Scientist: The target is a MarR family winged helix-turn-helix transcriptional regulator from Actinomycetes.

Target sequence: MSDEAALDELERSLAAVAQHLAGRATAGDLAERCGFELPPASWALLEHLDDHGPLRVSDIAACHGVDVSSITPRLKRLEQAGLVTRARDRADARSFLISIAPEGARALESVHAARRETLRQALAGTDPAFVAGAATVLRRLSDHLAQESHVAPR

Starting minibinder: SDEEELEEIFEELMDFLADNADGLRSKSKEELEEILKEAEEKLKEYEERIKDSKNKKKADDILVAAKHYIRVLNRAIARQ

Modelled complex:
Amino acid sequence: MSDEAALDELERSLAAVAQHLAGRATAGDLAERCGFELPPASWALLEHLDDHGPLRVSDIAACHGVDVSSITPRLKRLEQAGLVTRARDRADARSFLISIAPEGARALESVHAARRETLRQALAGTDPAFVAGAATVLRRLSDHLAQESHVAPR
Amino acid sequence: SDEEELEEIFEELMDFLADNADGLRSKSKEELEEILKEAEEKLKEYEERIKDSKNKKKADDILVAAKHYIRVLNRAIARQ
């Protein structure tokens, strides 16, 4: 397969995977595995904390390019579901630290474990070296796209 | 009491998270490794302090939270 043919196939394959991940079946799967229904924006906030660790509400808002008032409803949903905890920031008593609660960590692990099992089944019989190579390629792509993102998503 | 001990441990963990709350992506690899070493030491300490606890759920909650933070730290270090 030529280099151009490989890139064409990669582009089409990535688009197809992204389309499936954005589908409503993914949202329903999350609800089933978490034991509750969580709006996509609130789930995205939970994943953000998983990636970045504990954050101040002001840091979350700044990352998304919005006012704190836009984060508050998502945070309230997560708190009501018991998925995050809030503590006073010792360094700044006017702000709060948001961290993933034990139930939030369990929900994330359940979803990530299910995703890994899906990959294990879909990739059964694939040479592990190819899987590792794909992971490397996807990480390089992800890092490149993150560098080009200069405006917080809406 | 057992319940008071578990609440104290959970508060200690939350304080530790608060002390490191500037966002892990802004921290250097050296800072992250120091936080990780401290987090691992706290996990060992908590495991010992809760090993005979009668409130298994709350004891497990503490360990789950500490282990999750350690995983977050390891991912942040790997991105460096």
């Amino acid at each position: 397969m030529s280099d151009e043919a490989a890139l064409d196939e990669l582009e089409r394959s990535l688009a197809a995977v992204a389309q499936h991940l954005a589908g409503r079946a993914t949202a329903g799967d999350l609800a089933e595995r978490c034991g509750f229904e969580l709006p996509p924006a609130s789930w995205a906030l939970l994943e953000h904390l998983d990636d970045h660790g504990p954050l101040r509400v002001s840091d979350i808002a700044a990352c998304h390019g919005v006012d704190v008032s836009s984060i508050t409803p998502r945070l309230k949903r997560l708190e009501q579901a018991g998925l995050v905890t809030r503590a006073r920031d010792r360094a700044d008593a006017r702000s709060f630290l948001i961290s993933i609660a034990p139930e939030g960590a369990r929900a994330l692990e359940s979803v990530h474990a299910a995703r890994r099992e899906t990959l294990r089944q879909a990739l059964a019989g694939t040479d592990p070296a190819f899987v590792a190579g794909a992971a490397t390629v996807l990480r390089r792509l992800s890092d490149h796209l993150a560098q080009e993102s200069h405006v917080a998503p809406r | 009491s057992d319940e008071e001990e578990l609440e104290e441990i959970f508060e200690e963990l939350m304080d530790f998270l608060a002390d490191n709350a500037d966002g892990l992506r802004s921290k250097s690899k050296e800072e992250l490794e120091e936080i990780l070493k401290e987090a691992e030491e706290k996990l060992k300490e908590y495991e010992e302090r809760i090993k005979d606890s009668k409130n298994k759920k709350k004891a497990d909650d503490i360990l789950v939270a500490a282990k999750h933070y350690i995983r977050v730290l390891n991912r942040a270090i790997a991105r460096q």

Colleague: All structures and binding outcomes here are computed predictions, not measurements.

Scientist: The first round changes binder Arg25 to Ile in a loop, and Val64 to Asn and Val72 to Ile in helix 3. Arg25 hydrogen-bonds to target His52, Val64 rests on target Pro102 and Arg106, and Val72 grazes the target. Can this variant out-bind the start?

Colleague: No, it is predicted to fall far short, with no reliable bound arrangement. Losing the hydrogen bond and making a packing residue polar may both hurt. The start remains the template, the best design so far.

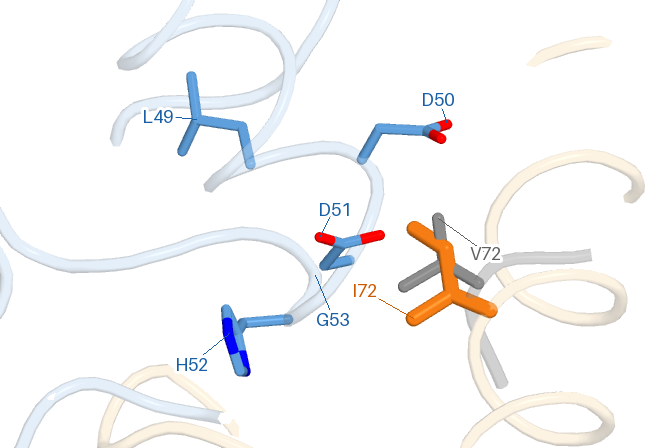
Binder Val72 to Ile near target Asp50, His52 and Gly53, with the old side chain gray, the new orange and target residues blue. In every panel, a dashed line is a polar contact in that particular model; only those that persist from model to model count as bonds in the text.

Scientist: Take Asp19 to Glu in helix 1, with Ala21 to Arg and Asp22 to Glu in the loop. Ala21 contacts target Leu97, and the aspartates brush target Arg90 and Arg56. Would the binder hold on more firmly?

Colleague: No, far less firmly in the prediction, which finds no convincing complex. A long, positive arginine may fit poorly beside the target's leucine and arginines.

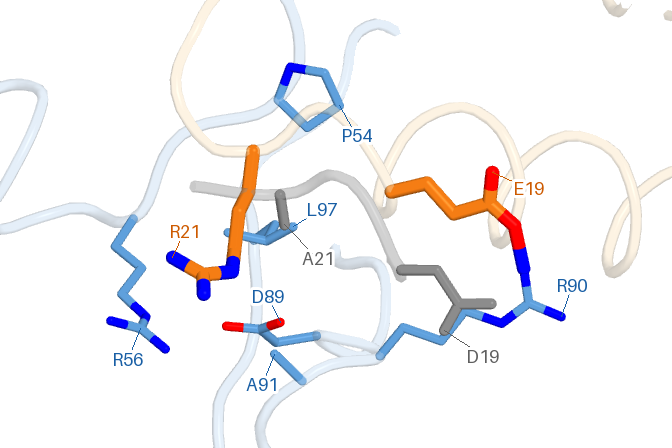
Binder Ala21 to Arg and Asp19 to Glu near target Arg56, Arg90 and Leu97.

Scientist: Do Leu17 to Phe, Leu24 to Trp and Val72 to Ser compromise recognition? Leu17 in helix 1 meets target Pro54, Leu24 in the loop meets target His52, and Val72 skims target Asp50.

Colleague: No, predicted recognition improves, and this becomes the template. Phe17 keeps the proline contact, Trp24 covers target His52 and Gly53 with a backbone hydrogen bond to the histidine, and Ser72 hydrogen-bonds to target Asp50. Broader rings and a hydroxyl suited to the carboxylate could each contribute.

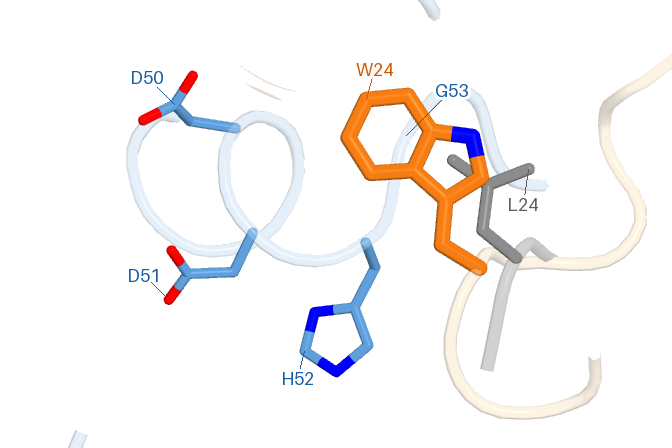
Binder Leu24 to Trp near target Asp51, His52 and Gly53.

Scientist: What would you expect from Met14 to Lys, Arg25 to Trp and Asp60 to Leu? Met14 in helix 1 grazes target Thr85 and Ser99, Arg25 lies against target His52 near target Arg154, and Asp60 in helix 3 forms a salt bridge with target Arg106.

Colleague: Stronger binding is predicted, so all three carry forward. The binder shifts: Lys14 meets target Thr85 and Pro102, Trp25 meets target Leu55, and Leu60 has no lasting contact. Binder Phe17 leaves target Pro54 and joins binder Leu13 on target Pro102. The new packing and reduced charge repulsion may outweigh the lost bridge.

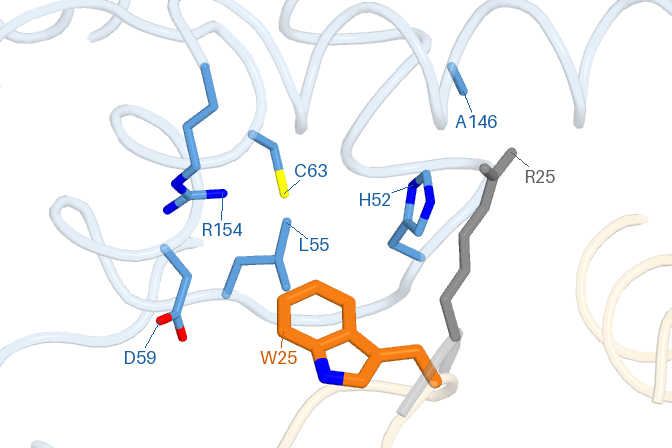
Binder Arg25 to Trp near target His52, Leu55 and Arg154.

Scientist: Are Asp15 to Trp in helix 1, Ala21 to His and Ala66 to Leu in helix 3 expected to increase affinity? Only Ala21 now reaches the target, lightly, at Pro54 and Leu97.

Colleague: Yes, an increase is expected, and the template takes all three. His21 merely brushes target Asp89, Arg90 and Leu97, and the others make no stable target contact, so the contacts don't explain the gain.

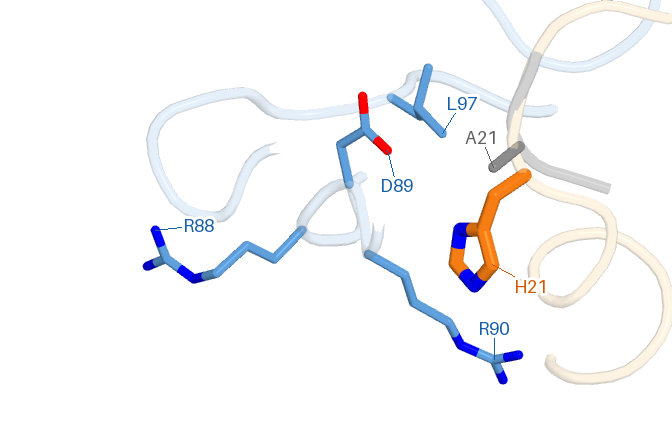
Binder Ala21 to His near target Asp89, Arg90 and Leu97.

Scientist: Can a variant with Phe17 to Tyr, Val64 to Asn and Ala65 to Gly out-bind the template? Phe17 covers target Ile100, Ala101 and Pro102, Val64 meets target Arg106 and Glu109, and Ala65 touches target Pro102.

Colleague: No, it is predicted to fall short. Tyr17 loses target Ile100, Asn64 and Gly65 make only glancing contact, and binder His68 loses target Ala105. Thinner nonpolar packing is a likely cause, and glycine may also loosen helix 3.

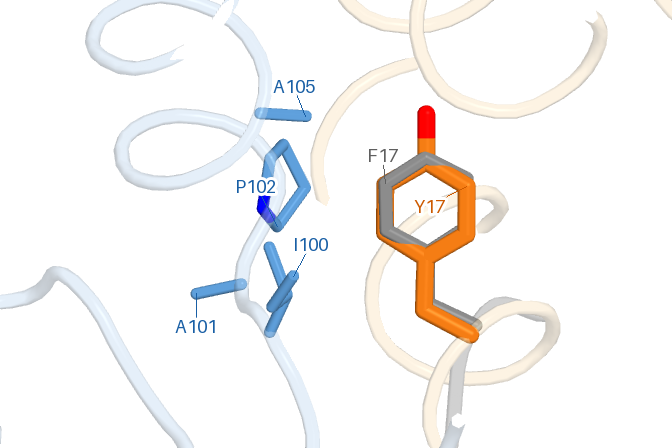
Binder Phe17 to Tyr near target Ile100, Ala101 and Pro102.

Scientist: Consider Phe17 to Leu, His68 to Glu and Arg71 to Phe. Phe17 covers the target's Pro102 patch. In helix 3, His68 hydrogen-bonds to target Asp50 and Glu109, and Arg71 lies against target Arg116. Would the grip be firmer?

Colleague: No, the predicted grip is far weaker, with no dependable placement. Glutamate between two target carboxylates would probably be repelled, though the other mutations may share the blame.

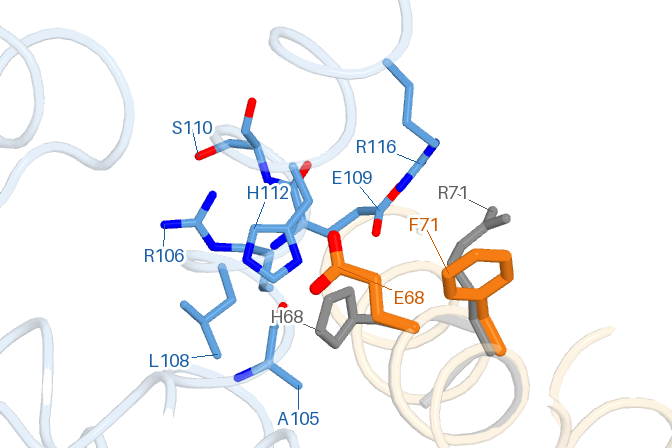
Binder His68 to Glu and Arg71 to Phe, overlaid on the template's pose, near target Glu109, His112 and Arg116.

Scientist: Do Glu8 to Lys, Phe17 to Leu and Trp24 to Phe compromise recognition? Glu8 in helix 1 has no stable target contact, Phe17 spans target Ile100 through Pro102, and Trp24 spans target Asp51 through Gly53.

Colleague: Yes, predicted recognition suffers badly. Phe24 keeps the backbone bond but loses target Asp51, and Leu17 only grazes target Pro54 and Ser99. The binder shifts, taking its Leu13 and Lys14 off target Pro102. The larger rings may help hold it in place.

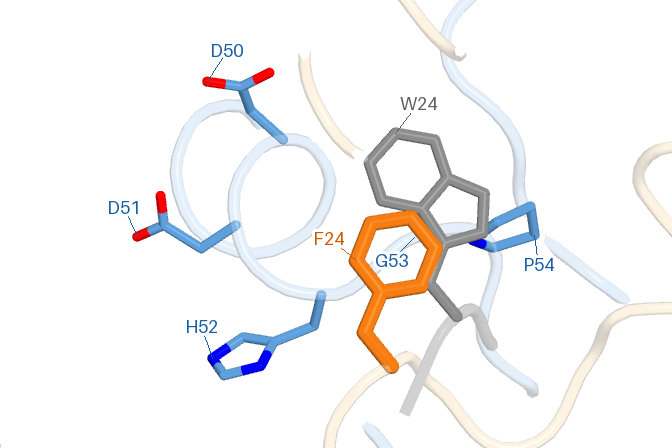
Binder Trp24 to Phe near target Asp51, His52 and Gly53.

Scientist: What should Phe17 to Trp, His68 to Phe and Arg71 to Trp do to binding? Phe17 and Arg71 meet target Pro102 and Arg116 respectively, while His68 nestles among target Ala105, Leu108 and His112.

Colleague: They are predicted to weaken it greatly, and no credible complex emerges. Phenylalanine cannot replace the histidine's hydrogen bonds, and the tryptophans may be too bulky.

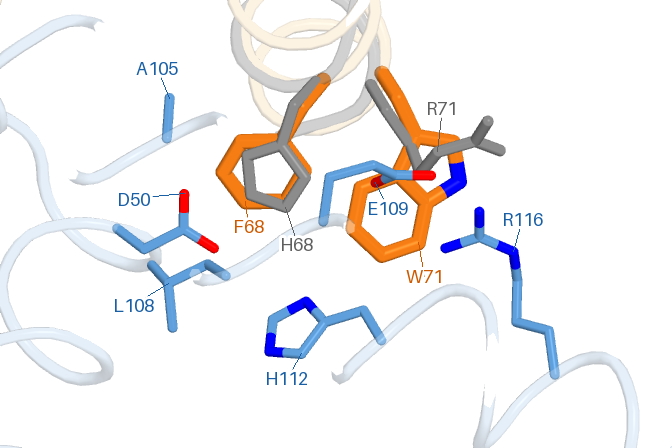
Binder His68 to Phe and Arg71 to Trp, overlaid on the template's pose, near target Asp50, Glu109 and Arg116.

Scientist: Are Asp22 to Met, His68 to Lys and Ala78 to Glu expected to raise affinity? Asp22 pairs with target Arg56, His68 bridges target Asp50 and Glu109, and Ala78, late in helix 3, brushes target Arg139.

Colleague: No, a large decrease is expected. Lys68 forms a salt bridge with target Asp50 and a hydrogen bond to target His112, but none to target Glu109. Met22 loses the salt bridge, Glu78 finds no partner, and binder Arg71 leaves target Arg116. These losses apparently outweigh the new charge pair.

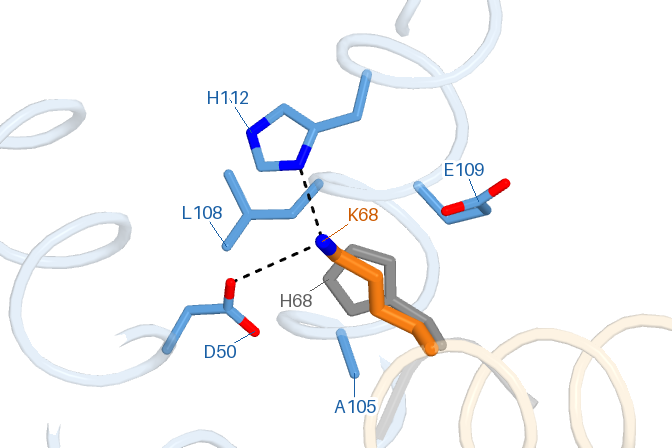
Binder His68 to Lys near target Asp50, Glu109 and His112.

Scientist: This round has Phe10 to Val, His21 to Tyr and Arg75 to Phe. Phe10 in helix 1 rests on target Pro102, His21 skims target Leu97, and Arg75 in helix 3 forms salt bridges with target Asp50 and Asp51. Can it out-bind the template?

Colleague: No, it is predicted to fall far short. Val10 scarcely reaches the proline, Tyr21 grazes the leucine, and Phe75 has no lasting contact. Losing the salt bridges and the ring on the proline plausibly explains it.

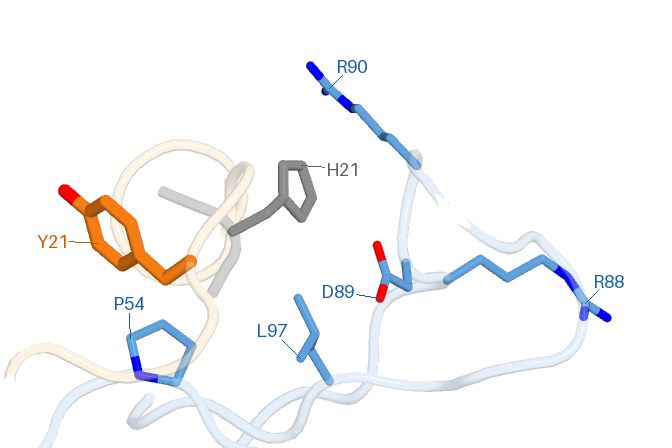
Binder His21 to Tyr near target Asp89, Arg90 and Leu97.

Scientist: With Leu13 to Met, Asn20 to Glu and Asp22 to Ala, would the binder hold more firmly? Leu13 touches target Pro102. In the loop, Asn20 brushes target Pro54, and Asp22 pairs with target Arg56 near target Asp89.

Colleague: No, about as firmly as before in the prediction, so the template stays. Met13 keeps the contact, Glu20 settles against target Pro54, and Ala22 gives up the salt bridge. Added packing and less repulsion from target Asp89 may offset that loss.

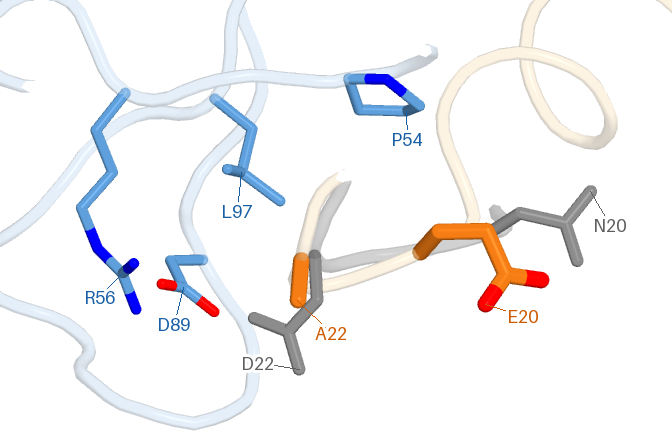
Binder Asp22 to Ala and Asn20 to Glu near target Pro54, Arg56 and Asp89.

Scientist: Do His21 to Ile, Asp61 to Asn and Arg71 to Gln compromise recognition? His21 skims target Asp89, Arg90 and Leu97, Asp61 in helix 3 meets target Arg106, and Arg71 meets target Arg116.

Colleague: Yes, predicted recognition is compromised, despite some new contacts elsewhere. Ile21 touches only lightly, Asn61 stays on target Arg106, and Gln71 hardly reaches target Arg116. The cost may come from losing both the negative charge beside one target arginine and the packing against the other.

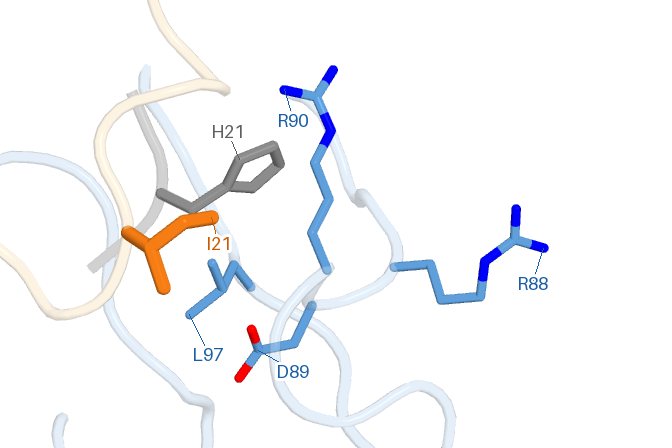
Binder His21 to Ile near target Asp89, Arg90 and Leu97.

Scientist: What do you expect from Val64 to Phe, Ala65 to Ile and Ala78 to Ile? Val64 sits against target Arg106 and Glu109, Ala65 against target Pro102, and Ala78 just reaches target Arg139.

Colleague: Much weaker binding is predicted, and the binder cannot be placed reliably. Positions 64 and 65 already touch the target with small side chains, so larger ones may push helix 3 away.

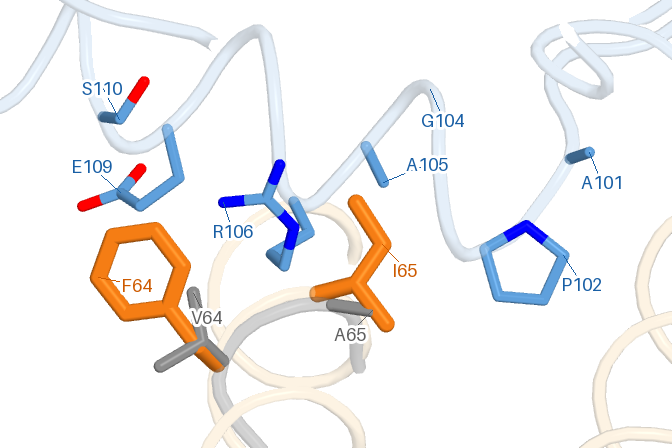
Binder Val64 to Phe and Ala65 to Ile, overlaid on the template's pose, near target Pro102, Arg106 and Glu109.

Scientist: Are Phe10 to Tyr, Ala18 to Val and His21 to Tyr expected to increase affinity? Phe10 rests on target Pro102, Ala18 in helix 1 grazes target Thr85, Ala87 and Ser99, and His21 skims target Arg90 and Leu97.

Colleague: No, essentially no change is expected, and the template stays. Tyr10 keeps the proline and hydrogen-bonds to the backbone of target Glu103, Val18 meets target Ala87 and Ser99, and Tyr21 lies against target Arg90 and Leu97. Why these extra contacts bring no gain is unclear.

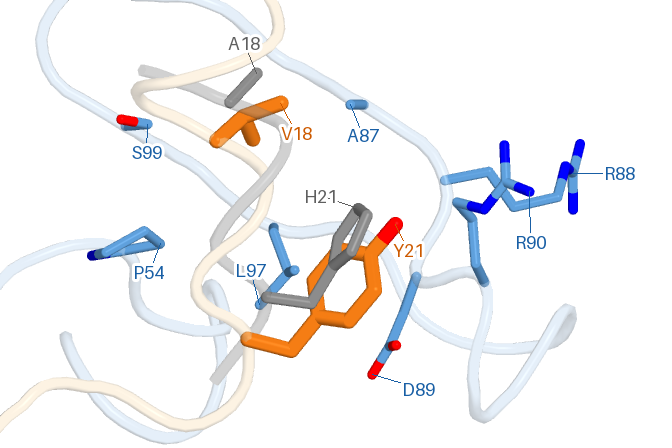
Binder His21 to Tyr and Ala18 to Val near target Ala87, Arg90, Leu97 and Ser99.

Scientist: Can a variant with Lys14 to Gln, Ala18 to Tyr and Ala65 to Pro out-bind the template? Lys14 contacts target Thr85 and Pro102, Ala18 brushes the target's strands, and Ala65 touches target Pro102.

Colleague: No, it is predicted to fall far short, with no trustworthy complex. Proline probably distorts helix 3, and tyrosine may crowd the strands.

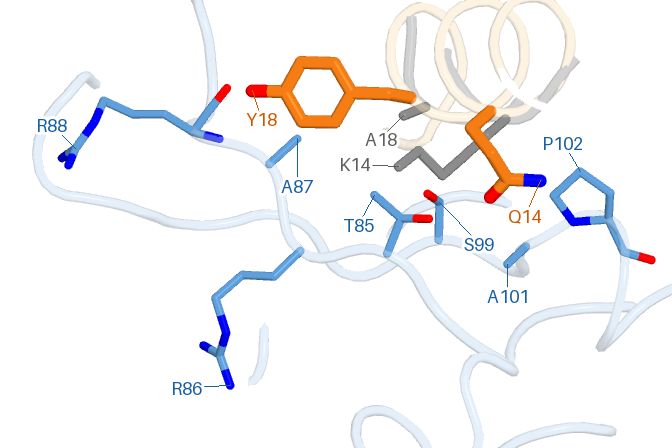
Binder Ala18 to Tyr and Lys14 to Gln, overlaid on the template's pose, near target Thr85, Ala87, Ser99 and Pro102.

Scientist: Would Gly23 to Val, Arg75 to Phe and Ala78 to Thr give a firmer hold? Gly23 in the loop shares a backbone hydrogen bond with target Pro54, Arg75 pairs with target Asp50 and Asp51, and Ala78 grazes target Arg139.

Colleague: No, a far weaker hold is predicted, with no clear bound arrangement. Phenylalanine cannot form those salt bridges, and valine may resist a loop shape that glycine allows.

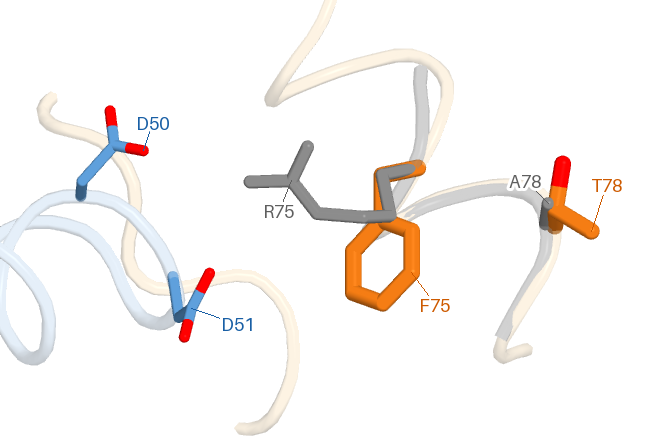
Binder Arg75 to Phe and Ala78 to Thr, overlaid on the template's pose, near target Asp50 and Asp51.

Scientist: Which design is best overall?

Colleague: The template from round five, predicted to bind far better than the start and with a confidently modelled interface. Its new residues are Lys14, Trp15, Phe17, His21, Trp24, Trp25, Leu60, Leu66 and Ser72.

Final sequence: SDEEELEEIFEELKWFFADNHDGWWSKSKEELEEILKEAEEKLKEYEERIKDSKNKKKALDILVALKHYIRSLNRAIARQ

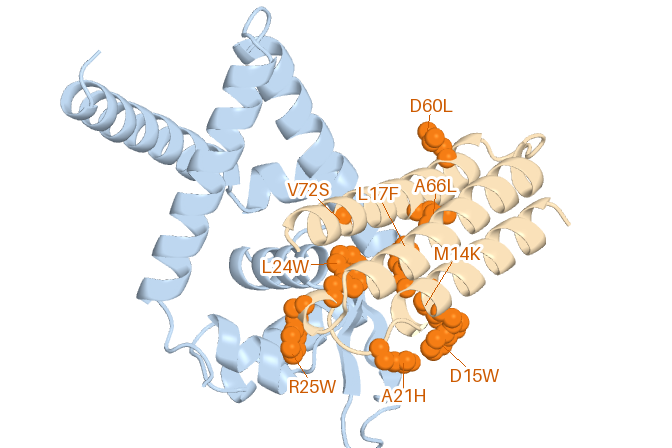
The final complex, with the target pale blue, the binder pale orange and side chains that differ from the start as orange spheres.

Scientist: What does this target want from a binder?

Colleague: The mutations come in groups, so individual roles are inferred. The predictions favor nonpolar packing around target Pro102, from binder Phe10, Leu13, Phe17 and the stem of Lys14, with compact Val64 and Ala65 alongside. The target's acidic Asp50, Asp51 and Glu109 suit hydrogen-bond donors and positive charge, supplied by binder His68, Ser72 and Arg75. The target loop around His52 and Pro54 suits backbone pairing with binder Gly23 and Trp24, plus the tryptophan's broad ring.

Binder positions 20 to 22 appear to tolerate some change. The predictions disfavor variants that replace binder Phe17, His68 or Arg75, shrink Trp24, or put bulky or helix-breaking residues at positions 64 and 65.